# Tuning a minibinder against a Nonlabens response regulator domain

The starting design was an 80-residue minibinder that laid several strands and its first helix against a mostly helical patch of a response regulatory domain-containing protein from Nonlabens.

Target sequence: MSVLKKACIIDDDRLYVSLMSMIVDKYDLVDELVLFENGDQALKFFELVLKNKIEAPQVVLLDLNMPIMNGWELLDILEDHTAALQEKGIHLLVVSSSINQNEIAKAKKHALVSDFITKPLSKTHLLKIFNKISS

Starting binder: MEDEMSFKFEKVSDGTSKKIKFKSDDFEIELSIKGGKLEVEVSATKRPKEVFPVDEEKIREVLKIFFDEEEVEKIMKELL

In silico complex, binder last:
């Protein structure tokens, strides 16, 4: 079974992130898991990725509702770099508690967004995501 | 690499509190209620223990990571 090199979770919910991290560790889904609690932290990370200073993550799980800089603000800033980020093989999935169909449709139309998943992201679904991308 | 995660359930109750643990080989999640206050405790072999005060909706979210909706409601009935 393939193991991804790097994945990124951008979410301020510490309990959710702790549980996701435990699943990732149990199943050895990735060599390095990086965690950010807001869009500002994540943006600094992506700036380094764009400058080829650090390895790009293959999977990004992005929450929309976060303090300081939310996921929408992050997506807006990253949009100008869509081609560069996609060339690096980044699969960005929005994971959100929202059931608002307008918000879901907006996220799905964003060029960087590969998929929208309503929280909670189940263990089974998380495993399917990582297996699909690693294959 | 995709093995089935199997959980063992342990229920402990005294006159003032209830606890439900579900654990796998590598990690343990404990749900507890005492005096109307709900907590989730998360621990794993190589990880420090973390305790989170929560509400009922949050416990359902946690349980839905691992269990289907019918199982979640059954566990909630046992806890509450």
């Amino acid at each position: 079974m393939s193991v991804l090199k790097k994945a990124c979770i951008i979410d301020d919910d510490r309990l959710y992130v702790s549980l996701m991290s435990m699943i990732v560790d149990k199943y050895d889904l990735v060599d390095e898991l990086v965690l950010f609690e807001n869009g500002d932290q994540a943006l600094k990370f992506f700036e380094l990725v764009l400058k080829n200073k650090i390895e790009a993550p293959q999977v990004v799980l992005l929450d929309l509702n976060m303090p300081i800089m939310n996921g929408w603000e992050l997506l807006d800033i990253l949009e100008d770099h869509t081609a560069a980020l996609q060339e690096k093989g980044i699969h960005l999935l929005v994971v959100s508690s929202s059931i608002n169909q307008n918000e879901i449709a907006k996220a799905k139309k964003h060029a960087l967004v590969s998929d929208f998943i309503t929280k909670p992201l189940s263990k089974t679904h998380l495993l399917k995501i990582f297996n699909k991308i690693s294959s | 690499m995709e093995d089935e995660m199997s959980f063992k359930f342990e229920k402990v109750s005294d006159g003032t509190s209830k606890k439900i643990k579900f654990k796998s080989d590598d990690f343990e999640i404990e749900l507890s209620i005492k005096g109307g206050k709900l907590e989730v405790e998360v621990s794993a072999t190589k990880r420090p223990k973390e305790v989170f005060p929560v509400d009922e909706e949050k416990i359902r979210e946690v349980l839905k990571i691992f269990f289907d909706e019918e199982e979640v409601e059954k566990i909630m009935k046992e806890l509450l």

Binder Phe27, Ile29, Val40, Val42, Phe52, Val62, Ile65 and Phe66 covered a hydrophobic ridge formed by target Leu15, Leu19, Met20, Met22 and Ile23. Around the rim, binder Asp26, Arg47 and Lys58 made salt bridges to target Lys26, Asp25 and Asp13, respectively.

Every structure here, and every verdict on whether binding rose, fell or held, came from computation rather than measurement. Each variant was built on and compared with the parent, meaning the best design so far. Swaps always refer to binder residues.

## 1. Val42Leu/Phe52Leu/Glu61Leu/Lys64Pro

On the binder's strands, Val42 touched target Leu19 and Met22, and Phe52 touched target Arg14 and Leu15. In its first helix, Glu61 sat near the like-charged target Asp13, and Lys64 met target Pro120.

The variant underperformed badly in silico and had no reliable bound arrangement. Proline may have disrupted the helix, though the four swaps could not be separated.

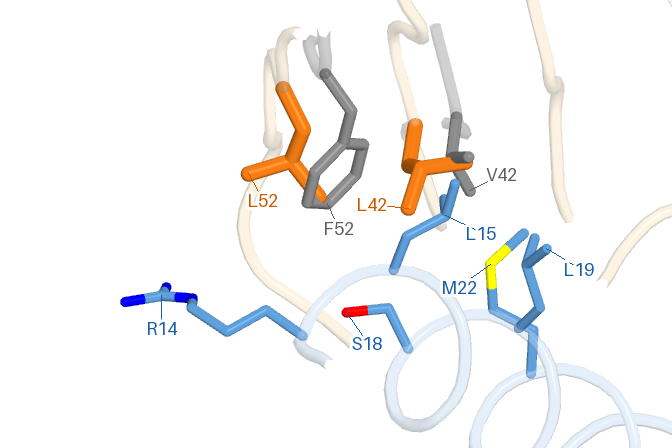
Val42Leu and Phe52Leu, with old side chains in gray, new ones in orange, and target residues including Arg14, Leu15, Leu19 and Met22 in blue. Dashes in these pictures mark polar contacts in a single prediction; the text counts only contacts that most of the models share.

## 2. Asp3Leu/Asp26Gln/Phe27Leu/Ile65Glu

Binder Asp3 grazed target Tyr27, Asp26 paired with target Lys26, and Phe27 rested on target Met22. Binder Ile65 covered target Leu19 and Met20 and shared a backbone hydrogen bond with target Lys123.

Binding was predicted to weaken sharply, and the binder could not be placed with confidence. A likely contributor was Ile65Glu, since burying a carboxylate against hydrophobic side chains is costly.

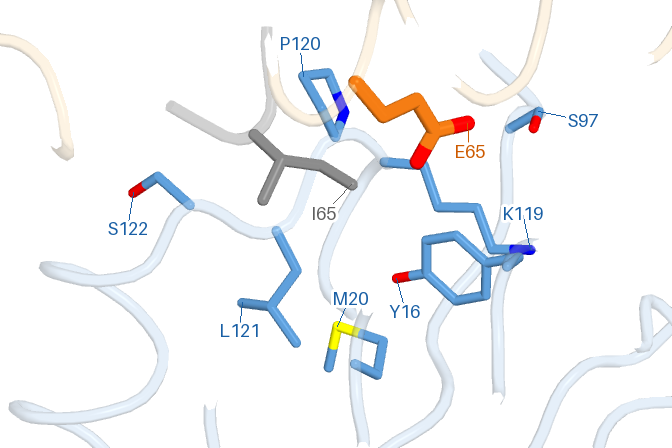
Ile65Glu with target residues including Tyr16, Met20 and Pro120.

## 3. Ser24Trp/Phe27Leu/Phe52Met/Ile65Glu

Binder Ser24, on the second strand, only brushed target Lys26. The other three residues lay along the target's ridge, between them contacting its Arg14, Leu15, Leu19, Met20 and Met22.

This set was predicted to impair binding severely, again without a dependable pose. The recurring Ile65Glu fitted the buried-charge explanation, but Phe27Leu recurred too, so neither was isolated.

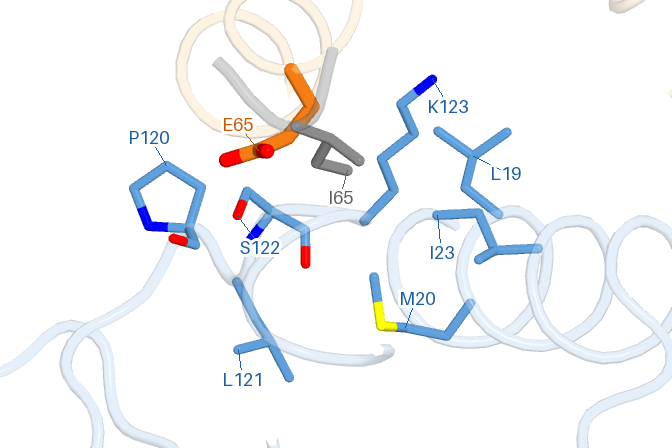
Ile65Glu with target residues including Leu19, Met20, Ile23 and Lys123.

## 4. Glu50Pro/Glu61Leu

Glu50, on the binder's fifth strand, hydrogen-bonded to target Ser18, while binder Glu61 lay close to target Asp13.

The pair greatly underperformed the parent in silico, and no convincing complex emerged. Proline cannot reproduce glutamate's hydrogen bonding and fits poorly in most strands, making it the more plausible cause.

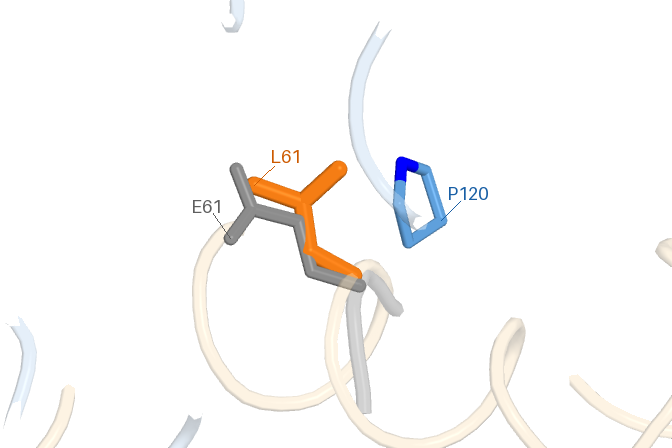
Glu61Leu beside target Pro120.

## 5. Glu2Pro/Ser13Leu/Thr16Asn/Glu71Ile

These binder positions, spread over loops, the first strand and the second helix, had no steady contact with the target.

The swaps were predicted to weaken binding greatly. Binder Pro2 reached target Leu127, but binder Met5 and Asp26 lost their packing and salt bridge with target Lys26, and binder Arg47 lost its hydrogen bond to the backbone of target Ser21. The effect was probably indirect.

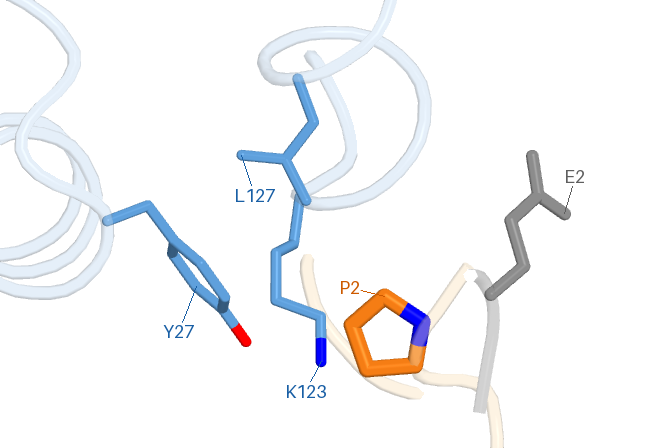
Glu2Pro near target Tyr27, Lys123 and Leu127, with the old binder laid onto the new pose.

## 6. Glu2Gln/Val42Ala

Binder Glu2 had no lasting partner, whereas Val42, on the fourth strand, spanned target Leu19 and Met22.

In silico, the variant underperformed by a wide margin. Binder Ala42 kept only target Met22. Some packing appeared elsewhere, but binder Val40 left target Leu15 and binder Arg47 lost its hydrogen bond. Alanine was probably too small to fill this central space.

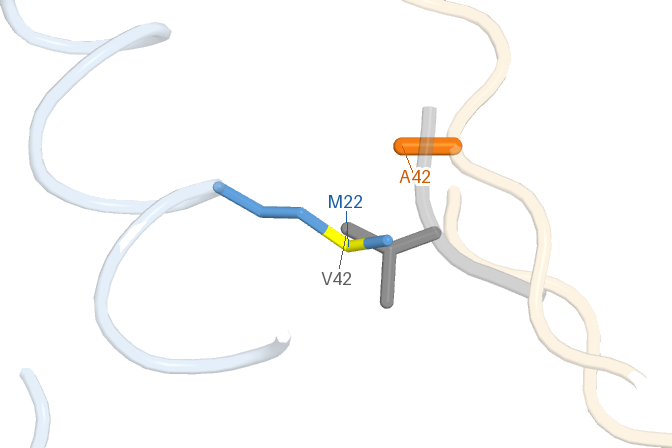
Val42Ala beside target Met22, with the old binder laid onto the new pose.

## 7. Glu2Thr/Asp3Leu/Val54Phe/Lys58Tyr

Lys58, in the binder's first helix, paired with target Asp13 and leaned on target Leu15. In the binder's loops, Asp3 grazed target Tyr27, Val54 grazed target Leu15, and Glu2 made no steady contact.

Binding was predicted to be heavily impaired, with no trustworthy pose. Tyrosine cannot supply the salt bridge, and two new rings may have crowded target Leu15.

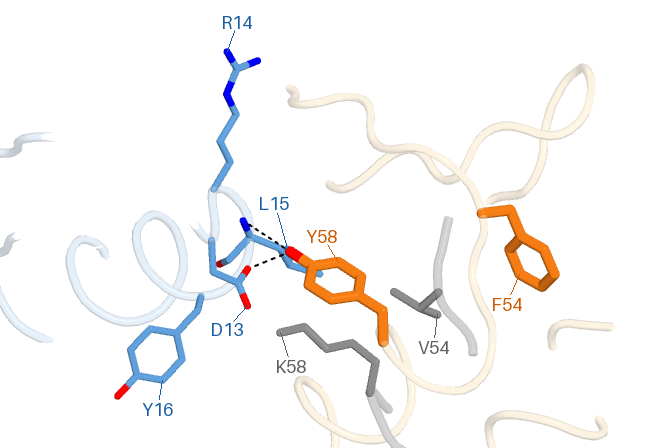
Lys58Tyr and Val54Phe with target Asp13, Arg14, Leu15 and Tyr16.

## 8. Met1Asn/Met5Ser

In the binder's N-terminal loop, Met1 touched the target's own Met1, and Met5 nestled among target Lys26, Tyr27 and Lys123.

The variant underperformed drastically in silico. Neither new residue held a contact, and the binder shifted. Its Asp25 gained a salt bridge to target Lys123, but its Lys58 lost the one to target Asp13, and its Val40 and Val42 lost ridge contacts. The methionines may have helped set the binder's orientation.

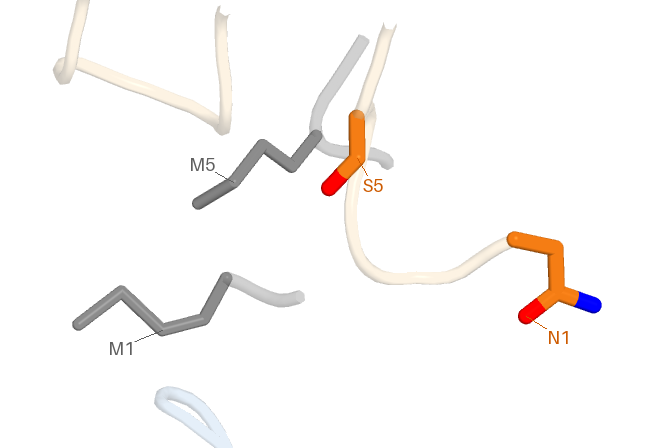
Met1Asn and Met5Ser, with the old binder laid onto the new pose and no target residue close enough to draw.

## 9. Met5Ser/Phe27Val

Binder Met5 lay against target Lys26, Tyr27 and Lys123, and binder Phe27, on the third strand, against target Met22.

These swaps were predicted to weaken binding. Binder Val27 still reached target Met22, but Ser5 only skimmed target Lys123. Binder Asp3 gained a salt bridge to that lysine, while binder Asp26 lost its own to target Lys26. Serine was plausibly too short and polar to replace methionine.

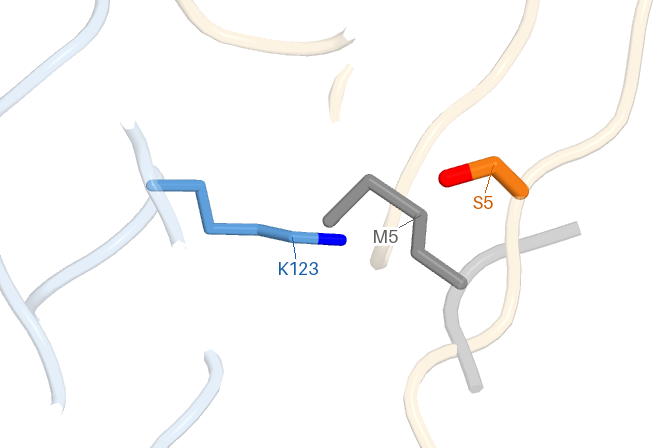
Met5Ser near target Lys123, with the old binder laid onto the new pose.

## 10. Met1Asn/Glu2Pro/Met5Thr/Phe27Ile

The binder's two N-terminal methionines, which touched target Met1, Lys26, Tyr27 and Lys123, were swapped along with its unengaged Glu2 and its Phe27, a partner of target Met22.

Binding was predicted to weaken dramatically. Binder Ile27 touched target Met22 and Lys26, but the three new loop residues held nothing. The pose moved, pulling binder Val40 off target Leu15 and Val42 off target Leu19. The resemblance to variant 8 pointed toward the methionine swaps.

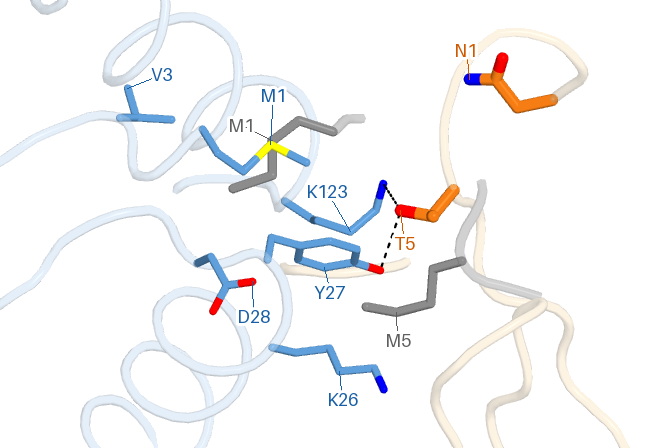
Met5Thr and Met1Asn with target residues including Met1, Lys26, Tyr27 and Lys123.

## 11. Asp3Tyr/Met5Glu/Glu50Lys/Phe52Glu

Binder Asp3 and Met5 sat by target Tyr27. On the binder's fifth strand, Glu50 bonded to target Ser18, and Phe52 covered target Arg14 and Leu15.

The combination underperformed severely in silico, leaving the pose uncertain. Turning two hydrophobic contact residues into acids while reversing a rim charge probably removed too much complementarity.

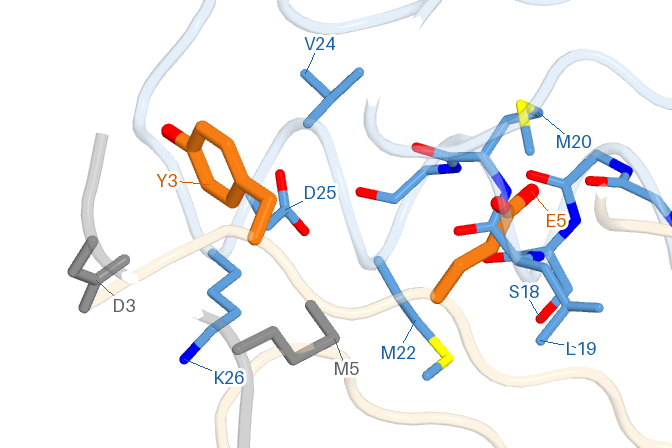
Met5Glu and Asp3Tyr, with the variant laid onto the parent's pose and target residues including Leu19, Met22 and Lys26.

## 12. Met5Thr/Glu61Ile

Binder Met5 contacted target Lys26, Tyr27 and Lys123, and binder Glu61 faced possible repulsion from target Asp13.

The pair was predicted to impair binding. Binder Ile61 settled against target Pro120, but Thr5 barely reached target Lys26 and Tyr27. Any benefit from removing the acid seemed outweighed by losing methionine.

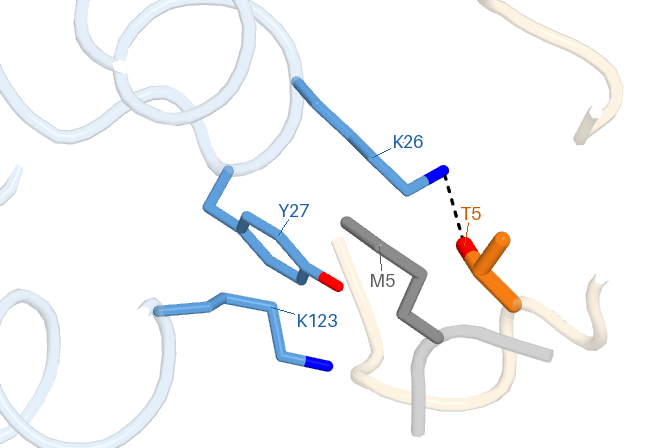
Met5Thr with target Lys26, Tyr27 and Lys123.

## 13. Phe27Ile/Glu39Ala/Glu61Asn/Lys64Arg

Binder Phe27 touched target Met22, Glu61 neighbored target Asp13, and Lys64 met target Pro120. Glu39, on the binder's fourth strand, had no steady target contact.

This variant outperformed the parent in silico, and all four swaps were carried forward. Binder Ile27 contacted target Met22 and Lys26, although binder Asp26 lost its salt bridge. Binder Arg64 stayed on target Pro120, which Asn61 lightly touched. Broader packing and less repulsion near target Asp13 may both have helped, but no swap was isolated.

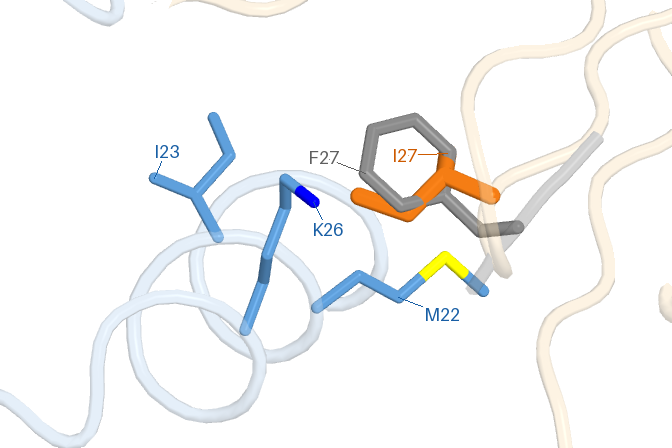
Phe27Ile with target Met22, Ile23 and Lys26.

## 14. Phe52Lys/Phe66Trp

In the new parent, binder Phe52 covered target Arg14 and Leu15, while Phe66, in the binder's first helix, met target Leu19 and Ile23.

The swaps were predicted to impair binding profoundly, and no reliable pose remained. Lysine may have been repelled by target Arg14, and tryptophan may have been too bulky for the ridge.

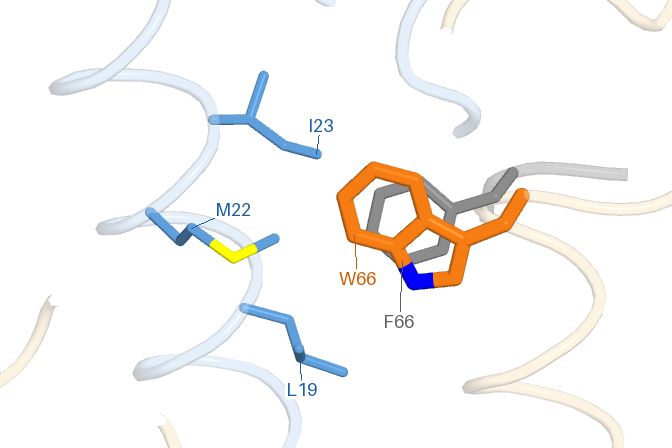
Phe66Trp with target Leu19, Met22 and Ile23.

## 15. Asp3Asn/Glu4Asn/Phe9Glu/Asp26Gly

Binder Asp3 rested on target Tyr27, Glu4 brushed target Tyr27 and Lys123, and Asp26 grazed target Lys26. Phe9, on the binder's first strand, had no steady target contact.

Predicted binding was essentially unchanged, so the parent stayed. Of the new residues, only Asn3 even grazed the target, at its Lys123. Binder Met5 lost its packing, while binder Asp25 gained a hydrogen bond to target Tyr27 and a salt bridge to target Lys123, which may have compensated.

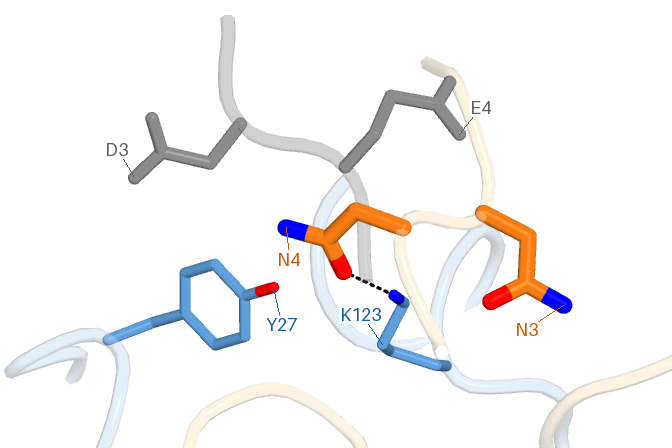
Asp3Asn and Glu4Asn near target Tyr27 and Lys123, with the old binder laid onto the new pose.

## 16. Asp3Ala/Val62Glu

Binder Asp3 touched target Tyr27, and Val62, in the binder's first helix, sat against target Leu15 and Leu19.

The variant underperformed heavily in silico and could not be confidently positioned. Since position 3 had just tolerated a different swap, the likelier cause was a charge forced against two leucines.

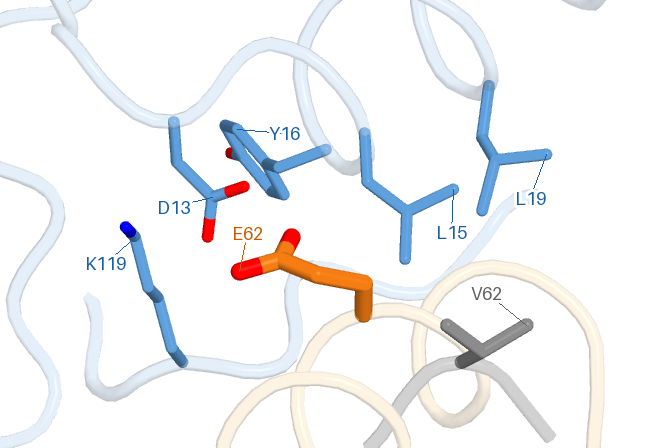
Val62Glu with target residues including Asp13, Leu15 and Leu19.

## 17. Phe22Leu/Val51Thr

Neither Phe22, on the binder's second strand, nor Val51, on its fifth, made steady contact with the target.

The pair was predicted to strengthen binding, and this variant became the parent. Neither new residue engaged the target, so contacts did not explain the gain. A subtle adjustment of the binder's sheet was one possibility.

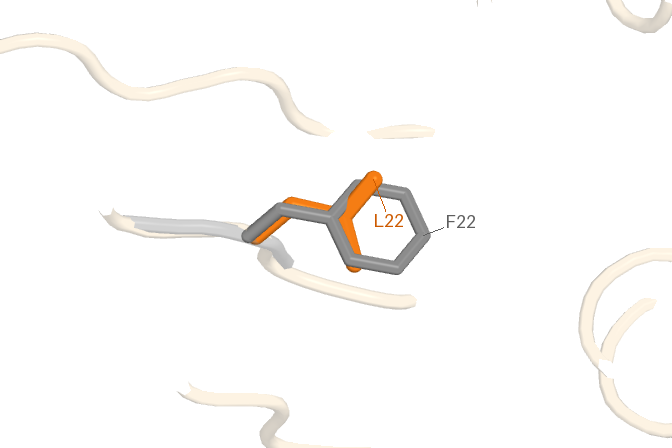
Phe22Leu, with no target residue close enough to draw.

## 18. Asp3Asn/Glu71Lys

Binder Asp3 now lay against target Tyr27 and made a backbone hydrogen bond to it. Glu71, in the binder's second helix, had no lasting target partner.

The variant roughly matched the parent in silico and was not kept. Binder Asn3 made a backbone hydrogen bond to target Lys123 instead, and binder Lys71 stayed unengaged, suggesting an even trade at the rim.

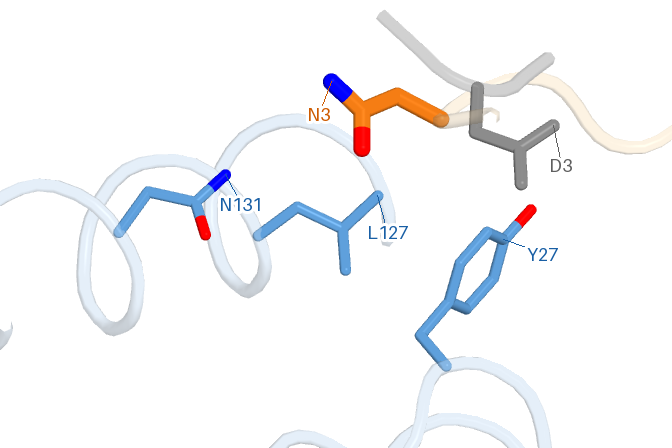
Asp3Asn with target Tyr27, Leu127 and Asn131.

## The final design and what the target wants

The best design was variant 17, which carried Phe22Leu/Phe27Ile/Glu39Ala/Val51Thr/Glu61Asn/Lys64Arg and outperformed the starting design in silico, with a confidently modelled interface.

Final binder: MEDEMSFKFEKVSDGTSKKIKLKSDDIEIELSIKGGKLAVEVSATKRPKETFPVDEEKIRNVLRIFFDEEEVEKIMKELL

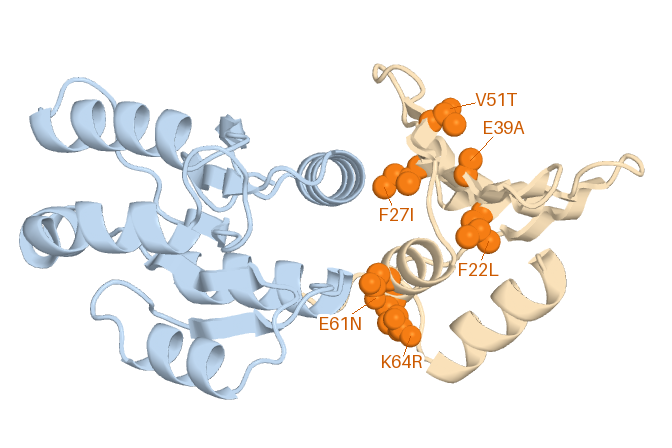
The final complex, with the target in pale blue, the binder in pale orange, and side chains that differ from the start as orange spheres.

The predictions favored a close-fitting hydrophobic face over target Leu15, Leu19, Met20, Met22 and Ile23. The binder supplied it with branched aliphatic side chains at Ile27, Ile29, Val40, Val42, Val62 and Ile65, and aromatic rings at Phe52 and Phe66.

At the rim, they favored complementary polar groups: binder Lys58 for target Asp13, binder Arg47 for target Asp25 and Ser21, binder Glu50 for target Arg14 and Ser18, and binder Asp25 for target Lys26. The best design also had a neutral residue at binder position 61, while binder positions 3 and 26 tolerated some change.

The computed results argued for keeping the binder's N-terminal methionines, since every variant replacing Met5 underperformed, and replacing both shifted the pose. With the caveat that swaps always came in groups, they also argued against charges at binder positions 52, 62 and 65, alanine at 42, larger aromatics at 58 and 66, and proline at strand position 50 or helix position 64.